Side-chain substitutions in a nanobody modelled against a Vibrio Dabb family protein

The target is a Dabb family protein from an unclassified Vibrio, or possibly one domain of it: MIRHLMLVEMKPEATTNEIEIAKQAFIDIPTKIAGIEAVEWGTNNSPEGKNKAYDLAIVMTFTDDSARNIYLTHREHDALKVHFKKIIQDIVVLDYTVY

The starting binder is a 126-residue nanobody: QVQLVESGGGLVQAGGSLRLSCAVSGRTDSIQYYGWFRQAPGKEREFVAGIKVIRDSSYVADSAKGRFTISRDNAKNSVYLQMDSLKPEDTALYYCAAAVRFDPYYKYEPEGFDYWGQGTQVTVSS

Backbone model:
């Protein structure tokens, strides 16, 4: 399996409505693209204070490398990005394999 | 524990300026977000401005945009609200607030903040 981890700093001007639209787009994407096993969306609740600028984590789990490549080039991913780009100030992406 | 003490309030004529200060003490290294709120008699507490510790990213309510500026001095453990072009409708008790975690869903809401000062009165005469 492939984990696709996104740490997001939200824009100062992002509204609650814009955030919810982006969240729903991520939650819905497994119904539109095959090979997505899970999508998780969560705001930081770590008590350690080590999150730097990043307030939101999004974790997607793909069945394999091929499923991730299909997602990254899919027109539904492009549509999702329209909503996501409205709320992103900065993003860090880290992918890894789960055996 | 975190303690917040506001100062700098007072009586000022419309069009005037005031600078509010919030002295922050205690475990200040745990704070990620500071805010200023205000409450006029008979009204609910409303967000005025906020500032994230990281990058000093500032947030200002539409009613104060272009007139008020929030800032920090980390060396003095202080948060400031510079208020310019004051109007009678700015009359309120002004509160400093602090949050251990920045919550993007509650960044303008009292529920997003963990610690509060007692408030400083600002009165703007016509």
């Amino acid at each position: 399996m492939i984990r696709h981890l996104m740490l997001v700093e939200m824009k100062p001007e992002a509204t609650t409505n814009e955030i919810e639209i982006a969240k729903q787009a991520f939650i819905d994407i497994p119904t539109k693209i095959a090979g997505i096993e899970a999508v998780e969306w969560g705001t930081n609740n770590s008590p350690e204070g080590k999150n730097k600028a990043y307030d939101l984590a999004i974790v997607m789990t793909f069945t394999d490398d091929s499923a991730r490549n299909i997602y990254l080039t899919h027109r539904e991913h492009d549509a999702l990005k329209v909503h996501f780009k409205k709320i992103i100030q900065d993003i860090v992406v880290l992918d890894y394999t789960v055996y | 524990q975190v303690q917040l003490v506001e100062s700098g309030g007072g009586l000022v004529q419309a069009g005037g300026s005031l600078r509010l200060s919030c002295a922050v003490s205690g475990r200040t290294d745990s704070i990620q977000y500071y805010g200023w709120f205000r409450q006029a008699p008979g009204k609910e507490r409303e967000f005025v401005a906020g500032i994230k510790v990281i990058r000093d990213s500032s947030y200002v309510a539409d009613s104060a945009k272009g007139r008020f500026t929030i800032s920090r001095d980390n060396a003095k453990n202080s948060v400031y609200l510079q208020m310019d072009s004051l109007k009678p409708e700015d009359t309120a008790l002004y509160y400093c607030a602090a949050a251990v975690r920045f919550d993007p869903y509650y960044k303008y809401e009292p529920e997003g903040f963990d610690y509060w000062g007692q408030g400083t009165q600002v009165t703007v005469s016509s």

The site takes in a target helix around Ile19 and Glu20, strand residues including Glu9, Thr43, Asp55 and Asp90, and loops spanning Lys11 to Ala14 and Asn44 to Tyr54. Numbering is sequential along each chain and follows no antibody scheme. All structures and binding outcomes here are in silico predictions, not measurements. Each round alters the nanobody and compares the result with the parent, the best design so far.

Round 1 makes Tyr59→Arg in CDR2. The starting design has no reliable placement on the target, so the tyrosine has no identifiable partners. Predicted affinity is lower, and the parent stays. The variant cannot be placed either, which leaves no structural explanation.

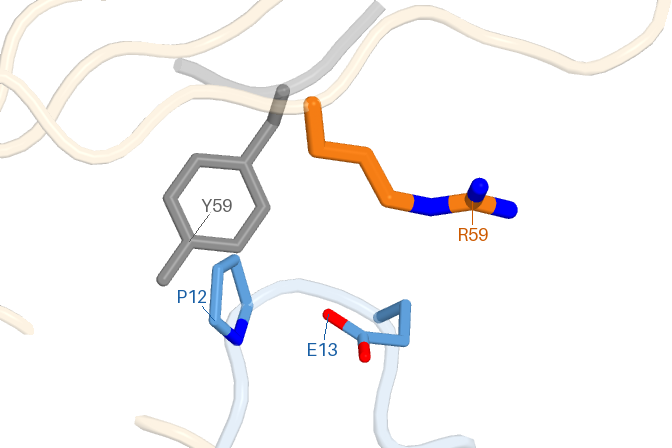
Tyr59→Arg near target Pro12 and Glu13, with the old side chain in gray, the new one in orange and target residues in blue. Only one of the repeated predictions is pictured each time, with dashes for its possible hydrogen bonds; the description keeps to bonds found in a majority of the models.

Round 2 makes Tyr108→Arg in CDR3, again with no contacts assignable to the old residue. The substitution is predicted to boost binding and is carried forward. The nanobody now takes a defined position, with Arg108 hydrogen bonding to the backbone of target Glu13. A long, flexible hydrogen-bond donor probably reaches this loop more easily than tyrosine, and its charge may suit the acidic surroundings.

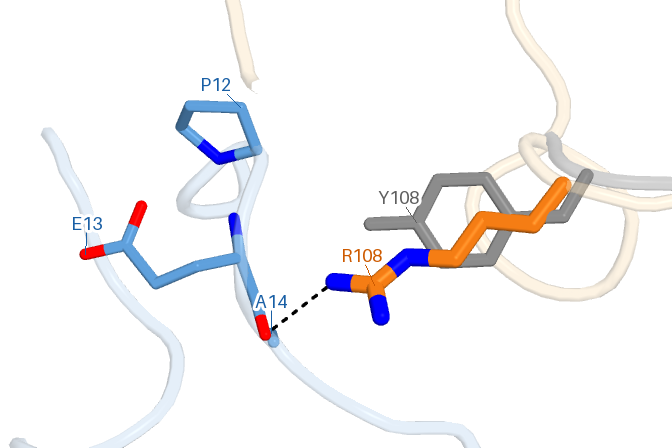
Tyr108→Arg beside target Pro12, Glu13 and Ala14.

Round 3 tries Tyr105→Ser. This CDR3 tyrosine lies against target Ile19, Glu20 and Thr43 and hydrogen bonds to Glu20 and Trp41. The variant underperforms badly in silico and is discarded. Its binding position is no longer well defined. Serine keeps a hydroxyl but lacks the ring that covers the target surface and holds that hydroxyl within reach of its partners, so an anchor has probably been lost.

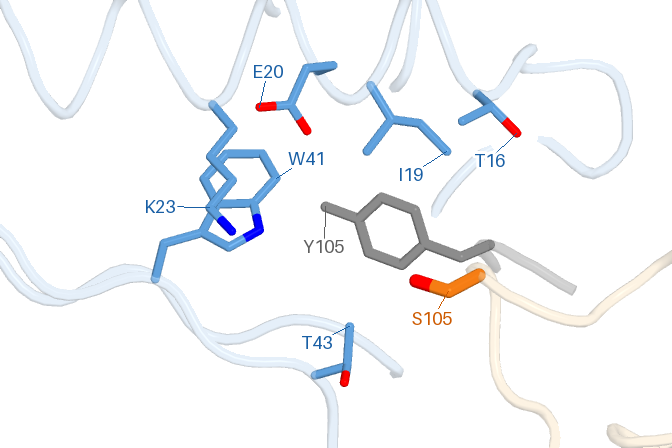
Tyr105→Ser with target Ile19, Glu20, Trp41 and Thr43 among the surrounding residues.

In round 4, Arg55→Trp replaces a CDR2 residue that forms a salt bridge with target Glu9. The predicted effect is strongly negative, and the parent is kept. No dependable pose remains, plausibly because a neutral indole cannot pair with the carboxylate as arginine does.

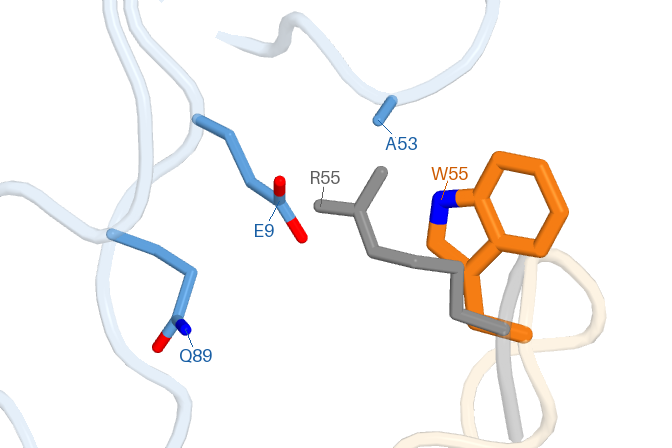
Arg55→Trp near target Glu9, Ala53 and Gln89.

Round 5 combines Ser58→Arg + Phe102→Asp. The CDR2 serine only grazes target Pro12, while the CDR3 phenylalanine rests against target Asp55. Predicted affinity falls sharply, so neither is adopted. The complex loses its defined arrangement. Exchanging a ring for a carboxylate beside Asp55 could both remove packing and add repulsion, but the two substitutions cannot be judged separately.

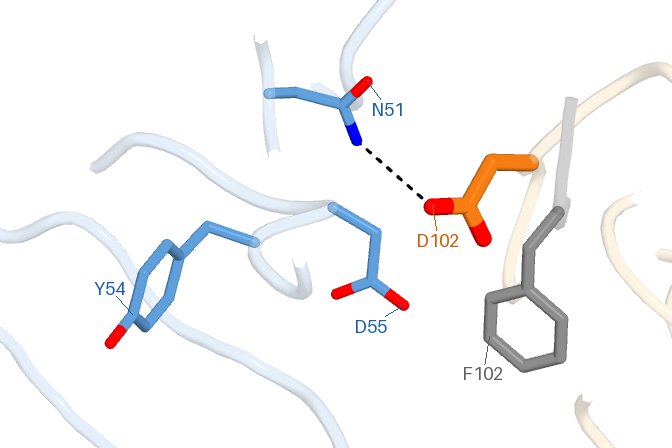
Phe102→Asp near target Asn51, Tyr54 and Asp55.

Round 6 pairs Gln32→Glu + Tyr59→Arg. In the parent, Gln32 of CDR1 hydrogen bonds to target Asn51, and Tyr59 sits against target Pro12. The pair is predicted to diminish binding greatly and is dropped. The nanobody again has no settled position. Glutamate lacks the donor group of glutamine, and arginine removes an aromatic ring from the proline, so either or both could be responsible.

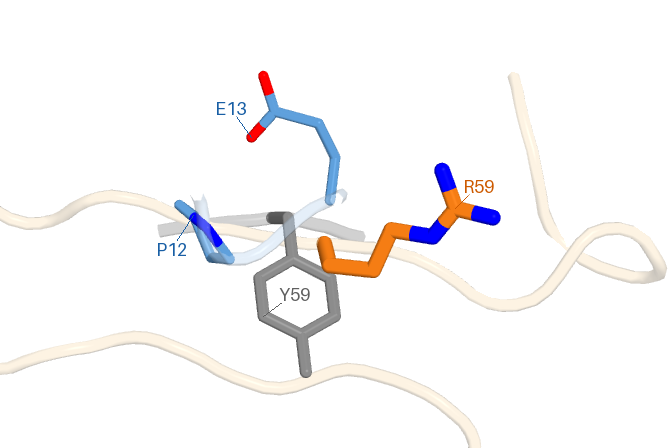
Tyr59→Arg beside target Pro12 and Glu13.

Round 7 tests Gln32→His + Arg101→Leu, altering the partner of target Asn51 and a CDR3 residue that leans on target Asn45. The variant underperforms in silico, leaving the parent in place. Its pose is uncertain. Both original side chains are flexible and polar and face an asparagine-rich loop, which a rigid ring or a hydrocarbon may match less well, though their shares of the loss are unknown.

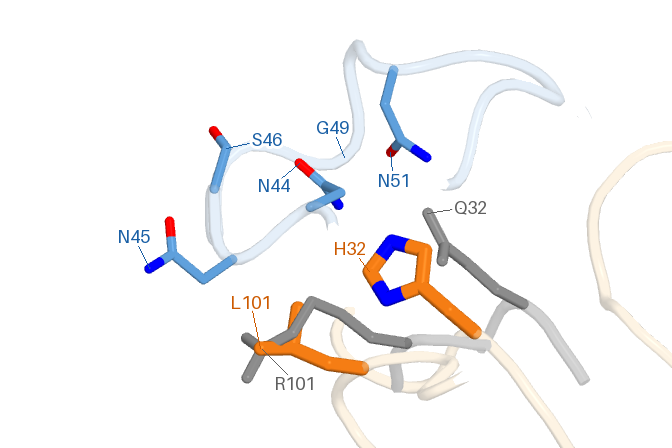
Arg101→Leu + Gln32→His along the target loop containing Asn44, Asn45 and Asn51.

Round 8 introduces Ser57→Arg + Phe102→Tyr. The CDR2 serine makes only glancing contact with target Glu9, and the phenylalanine packs against target Asp55. Predicted affinity is much higher, and the double variant becomes the parent. Arg57 forms a salt bridge with Glu9 and lies along target Gln89, while Tyr102 preserves the Asp55 contact. Neighbouring residues also engage: binder Lys52 hydrogen bonds to the backbone of target Ala53, binder Arg55 packs against that alanine, and binder Ile54 meets target Lys52. The added charge pair is an attractive explanation, but this round cannot divide the credit.

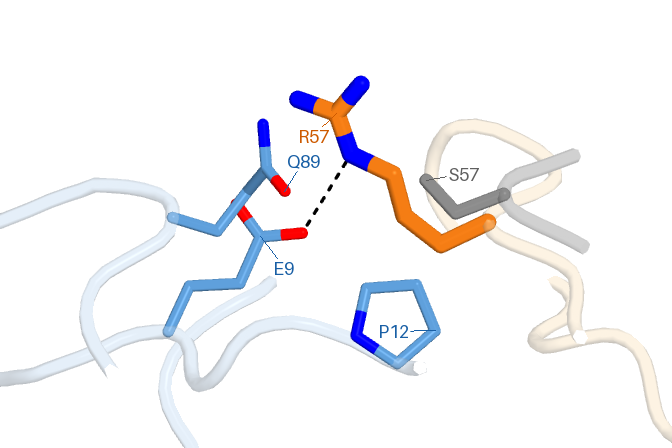
Ser57→Arg near target Glu9, Pro12 and Gln89.

Round 9 makes Arg101→Ser alone. The arginine packs against target Asn45 and hydrogen bonds to its backbone. The predicted effect is negative, and Arg101 is retained. Serine holds no lasting contact with the target and is probably too short to reach the loop. Like the leucine of round 7, it lacks a long arm ending in a hydrogen-bond donor.

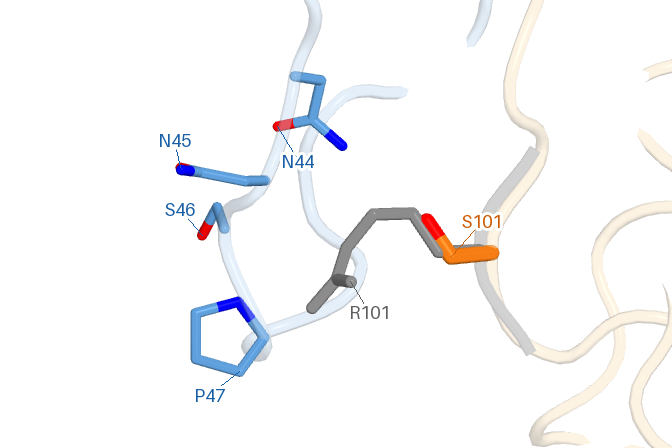
Arg101→Ser beside target Asn44, Asn45, Ser46 and Pro47.

In round 10, Tyr59→Lys replaces a ring that now lies across target Pro12 and Glu13. This is predicted to diminish binding and is not kept. Lysine touches the same two residues, and binder Arg101 even gains contact with target Asn44, so the contacts alone do not explain the loss. Aromatic rings often stack well on proline, and a flexible cation may be a poorer substitute, consistent with both arginine variants at this position.

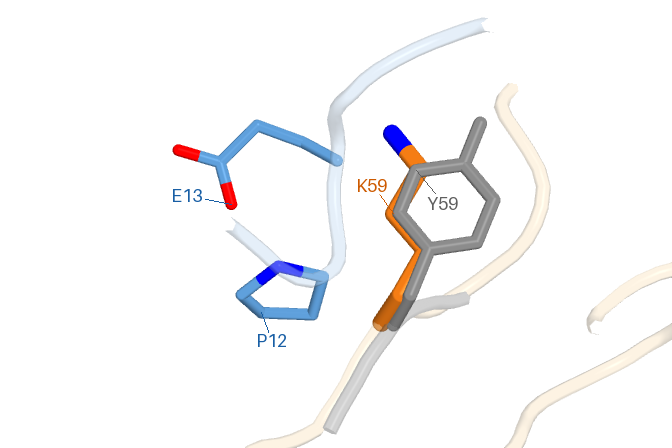
Tyr59→Lys beside target Pro12 and Glu13.

Round 11 tries Arg55→Leu. In this parent the arginine forms salt bridges with both Glu9 and Asp90 of the target and packs against Ala53. Predicted affinity is lower, so the parent stands. Leucine merely brushes Ala53, and binder Arg108 loses a hydrogen bond to the backbone of target Ala14. As with tryptophan, the likely cost is leaving an acidic patch without one of its positive partners.

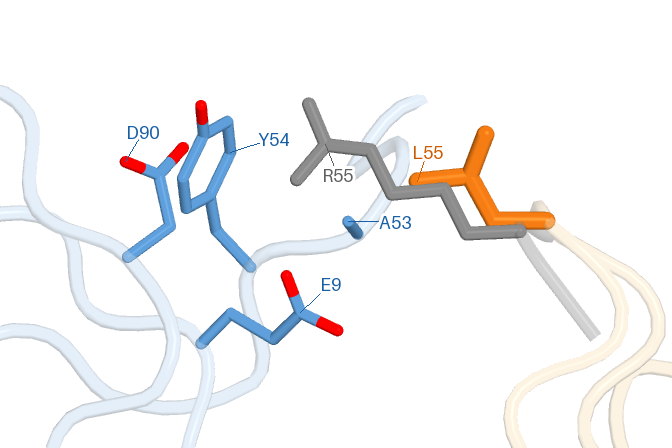
Arg55→Leu near target Glu9, Ala53 and Asp90.

Round 12 makes Lys107→Trp in CDR3, where the lysine hydrogen bonds to the backbone at target Pro12 and Ala14. The variant underperforms by a wide margin in silico and is set aside. Tryptophan packs against Pro12 but makes neither bond. Exposed backbone carbonyls probably favor a slender amine able to donate in several directions, and ring packing does not appear to compensate.

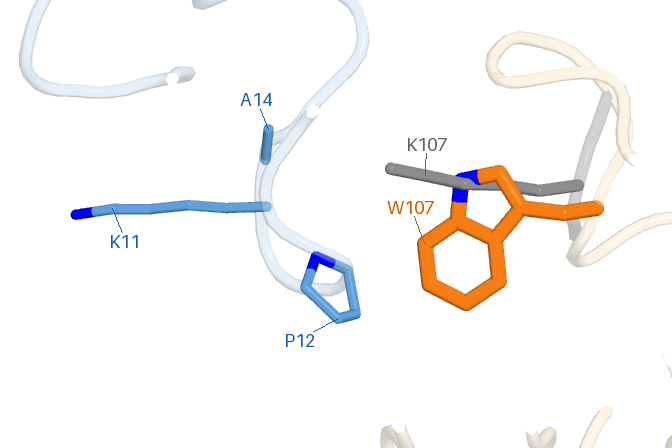
Lys107→Trp beside target Lys11, Pro12 and Ala14.

Round 13 tests Gln32→Ile, at the residue hydrogen bonded to target Asn51. The predicted effect is large and negative, and glutamine stays. Isoleucine finds no stable partner. Three other contacts also disappear: binder Lys52 with the target Ala53 backbone, binder Pro104 with target Asp55, and binder Tyr105 with target Thr43. These scattered losses suggest that Gln32 helps position the whole nanobody.

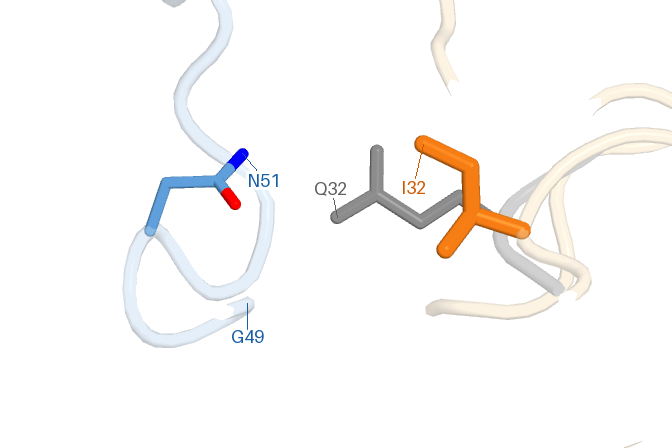
Gln32→Ile near target Gly49 and Asn51.

Round 14 makes the reversion Arg57→Ser, with Tyr102 still present. The arginine pairs with target Glu9 and packs against Gln89. The reversion is predicted to diminish binding, and the parent is unchanged. Serine only skims Glu9 and Pro12. Binder Lys52 loses its bond to target Ala53, and binder Arg55 loses both its Ala53 contact and its salt bridge with Asp90. This isolates a contribution from Arg57, which seems to support its neighbours as well as making its own charge pair. The separate value of Tyr102 remains unsettled.

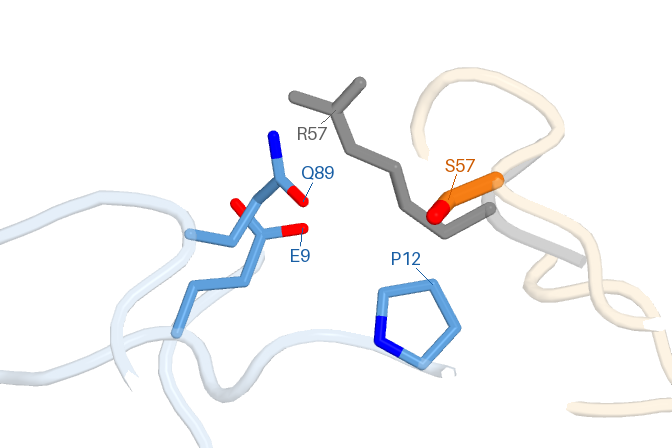
Arg57→Ser near target Glu9, Pro12 and Gln89.

In round 15, Ile54→Ala shortens a CDR2 side chain that rests on target Lys52 and Ala53. The variant outperforms the parent in silico and replaces it. Alanine keeps only the Ala53 contact. Also lost are the hydrogen bonds from binder Lys52 to target Ala53 and from binder Arg108 to target Ala14, along with the packing of binder Pro104 against target Asp55. The contacts do not account for the gain, although a smaller residue might relieve crowding against the target loop.

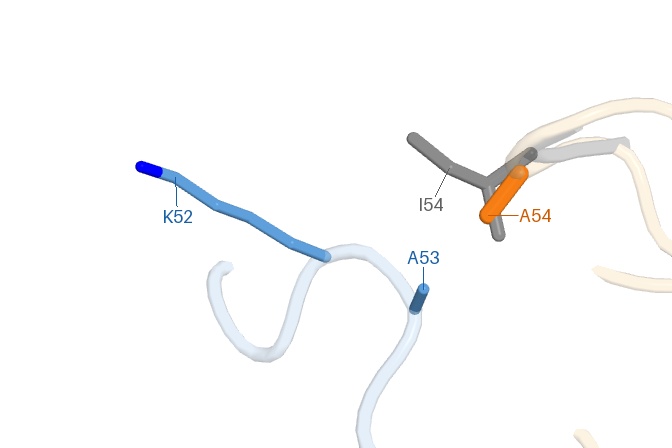
Ile54→Ala beside target Lys52 and Ala53.

Round 16 tries Arg55→Tyr, at the residue that bridges target Glu9 and Asp90 and touches Ala53. Predicted affinity is far lower, and the substitution is rejected. Tyrosine keeps the Ala53 packing but neither salt bridge. Binder Lys52 picks up a salt bridge with Glu9 and a bond to the Ala53 backbone, evidently without making up the difference. Tryptophan, leucine and tyrosine all lack arginine's charge, which points to charge pairing as the main role of this position.

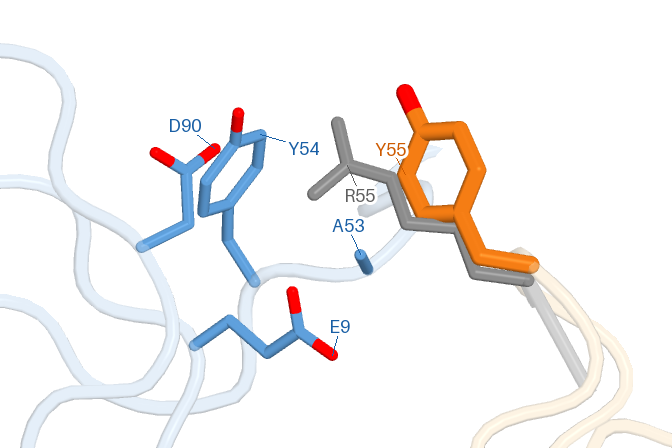
Arg55→Tyr near target Glu9, Ala53 and Asp90.

Round 17 combines Gln32→Asn + Pro110→Glu. The glutamine hydrogen bonds to target Asn51, whereas the CDR3 proline has no persistent target contact. The predicted effect is negative, and the parent is retained. Neither new residue engages the target steadily, although binder Lys52 and Lys107 gain backbone hydrogen bonds to target Ala53 and Lys11, respectively. Asparagine may be one methylene too short to reach Asn51, but removing the proline could also change the shape of CDR3.

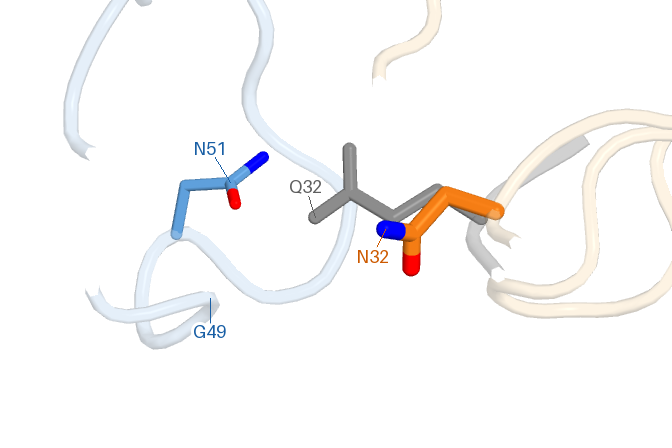
Gln32→Asn near target Gly49 and Asn51.

The best design overall comes from round 15 and carries Ile54→Ala + Ser57→Arg + Phe102→Tyr + Tyr108→Arg. It far outperforms the starting nanobody in silico, though confidence in its modelled interface is only moderate. Its sequence is: QVQLVESGGGLVQAGGSLRLSCAVSGRTDSIQYYGWFRQAPGKEREFVAGIKVARDRSYVADSAKGRFTISRDNAKNSVYLQMDSLKPEDTALYYCAAAVRYDPYYKREPEGFDYWGQGTQVTVSS

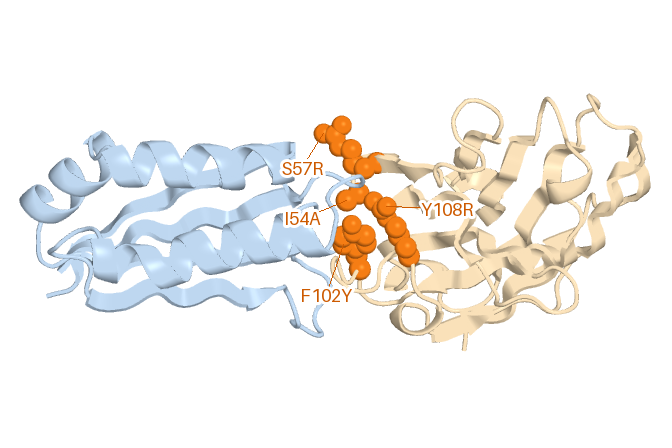
The whole final complex, with the target in pale blue, the binder in pale orange and side chains that differ from the start as orange spheres.

For this target, the predictions favor positive charge facing the acidic strand residues. Binder Arg55 pairs with target Glu9 and Asp90, Arg57 also pairs with Glu9, and binder Lys52, never varied, pairs with target Asp55. They also favor long hydrogen-bond donors along the target's loops: binder Lys107 and Arg108 at the backbone of Pro12 to Ala14, Arg101 at Asn45, and Gln32 at Asn51.

Aromatic rings are favored in particular places. Binder Tyr105 covers target Thr16, Ile19, Glu20 and Thr43, next to Pro104 on target Met10 and Thr43, while Tyr59 lies over target Pro12 and Glu13. A ring at binder position 102 packs against target Asp55, with weaker evidence for its importance, and alanine is preferred to isoleucine at binder position 54. The predictions argue against neutral replacements for Arg55, shortening residues 57, 101 or 105 to serine, tryptophan at 107, a cation at 59, and giving up the glutamine at 32.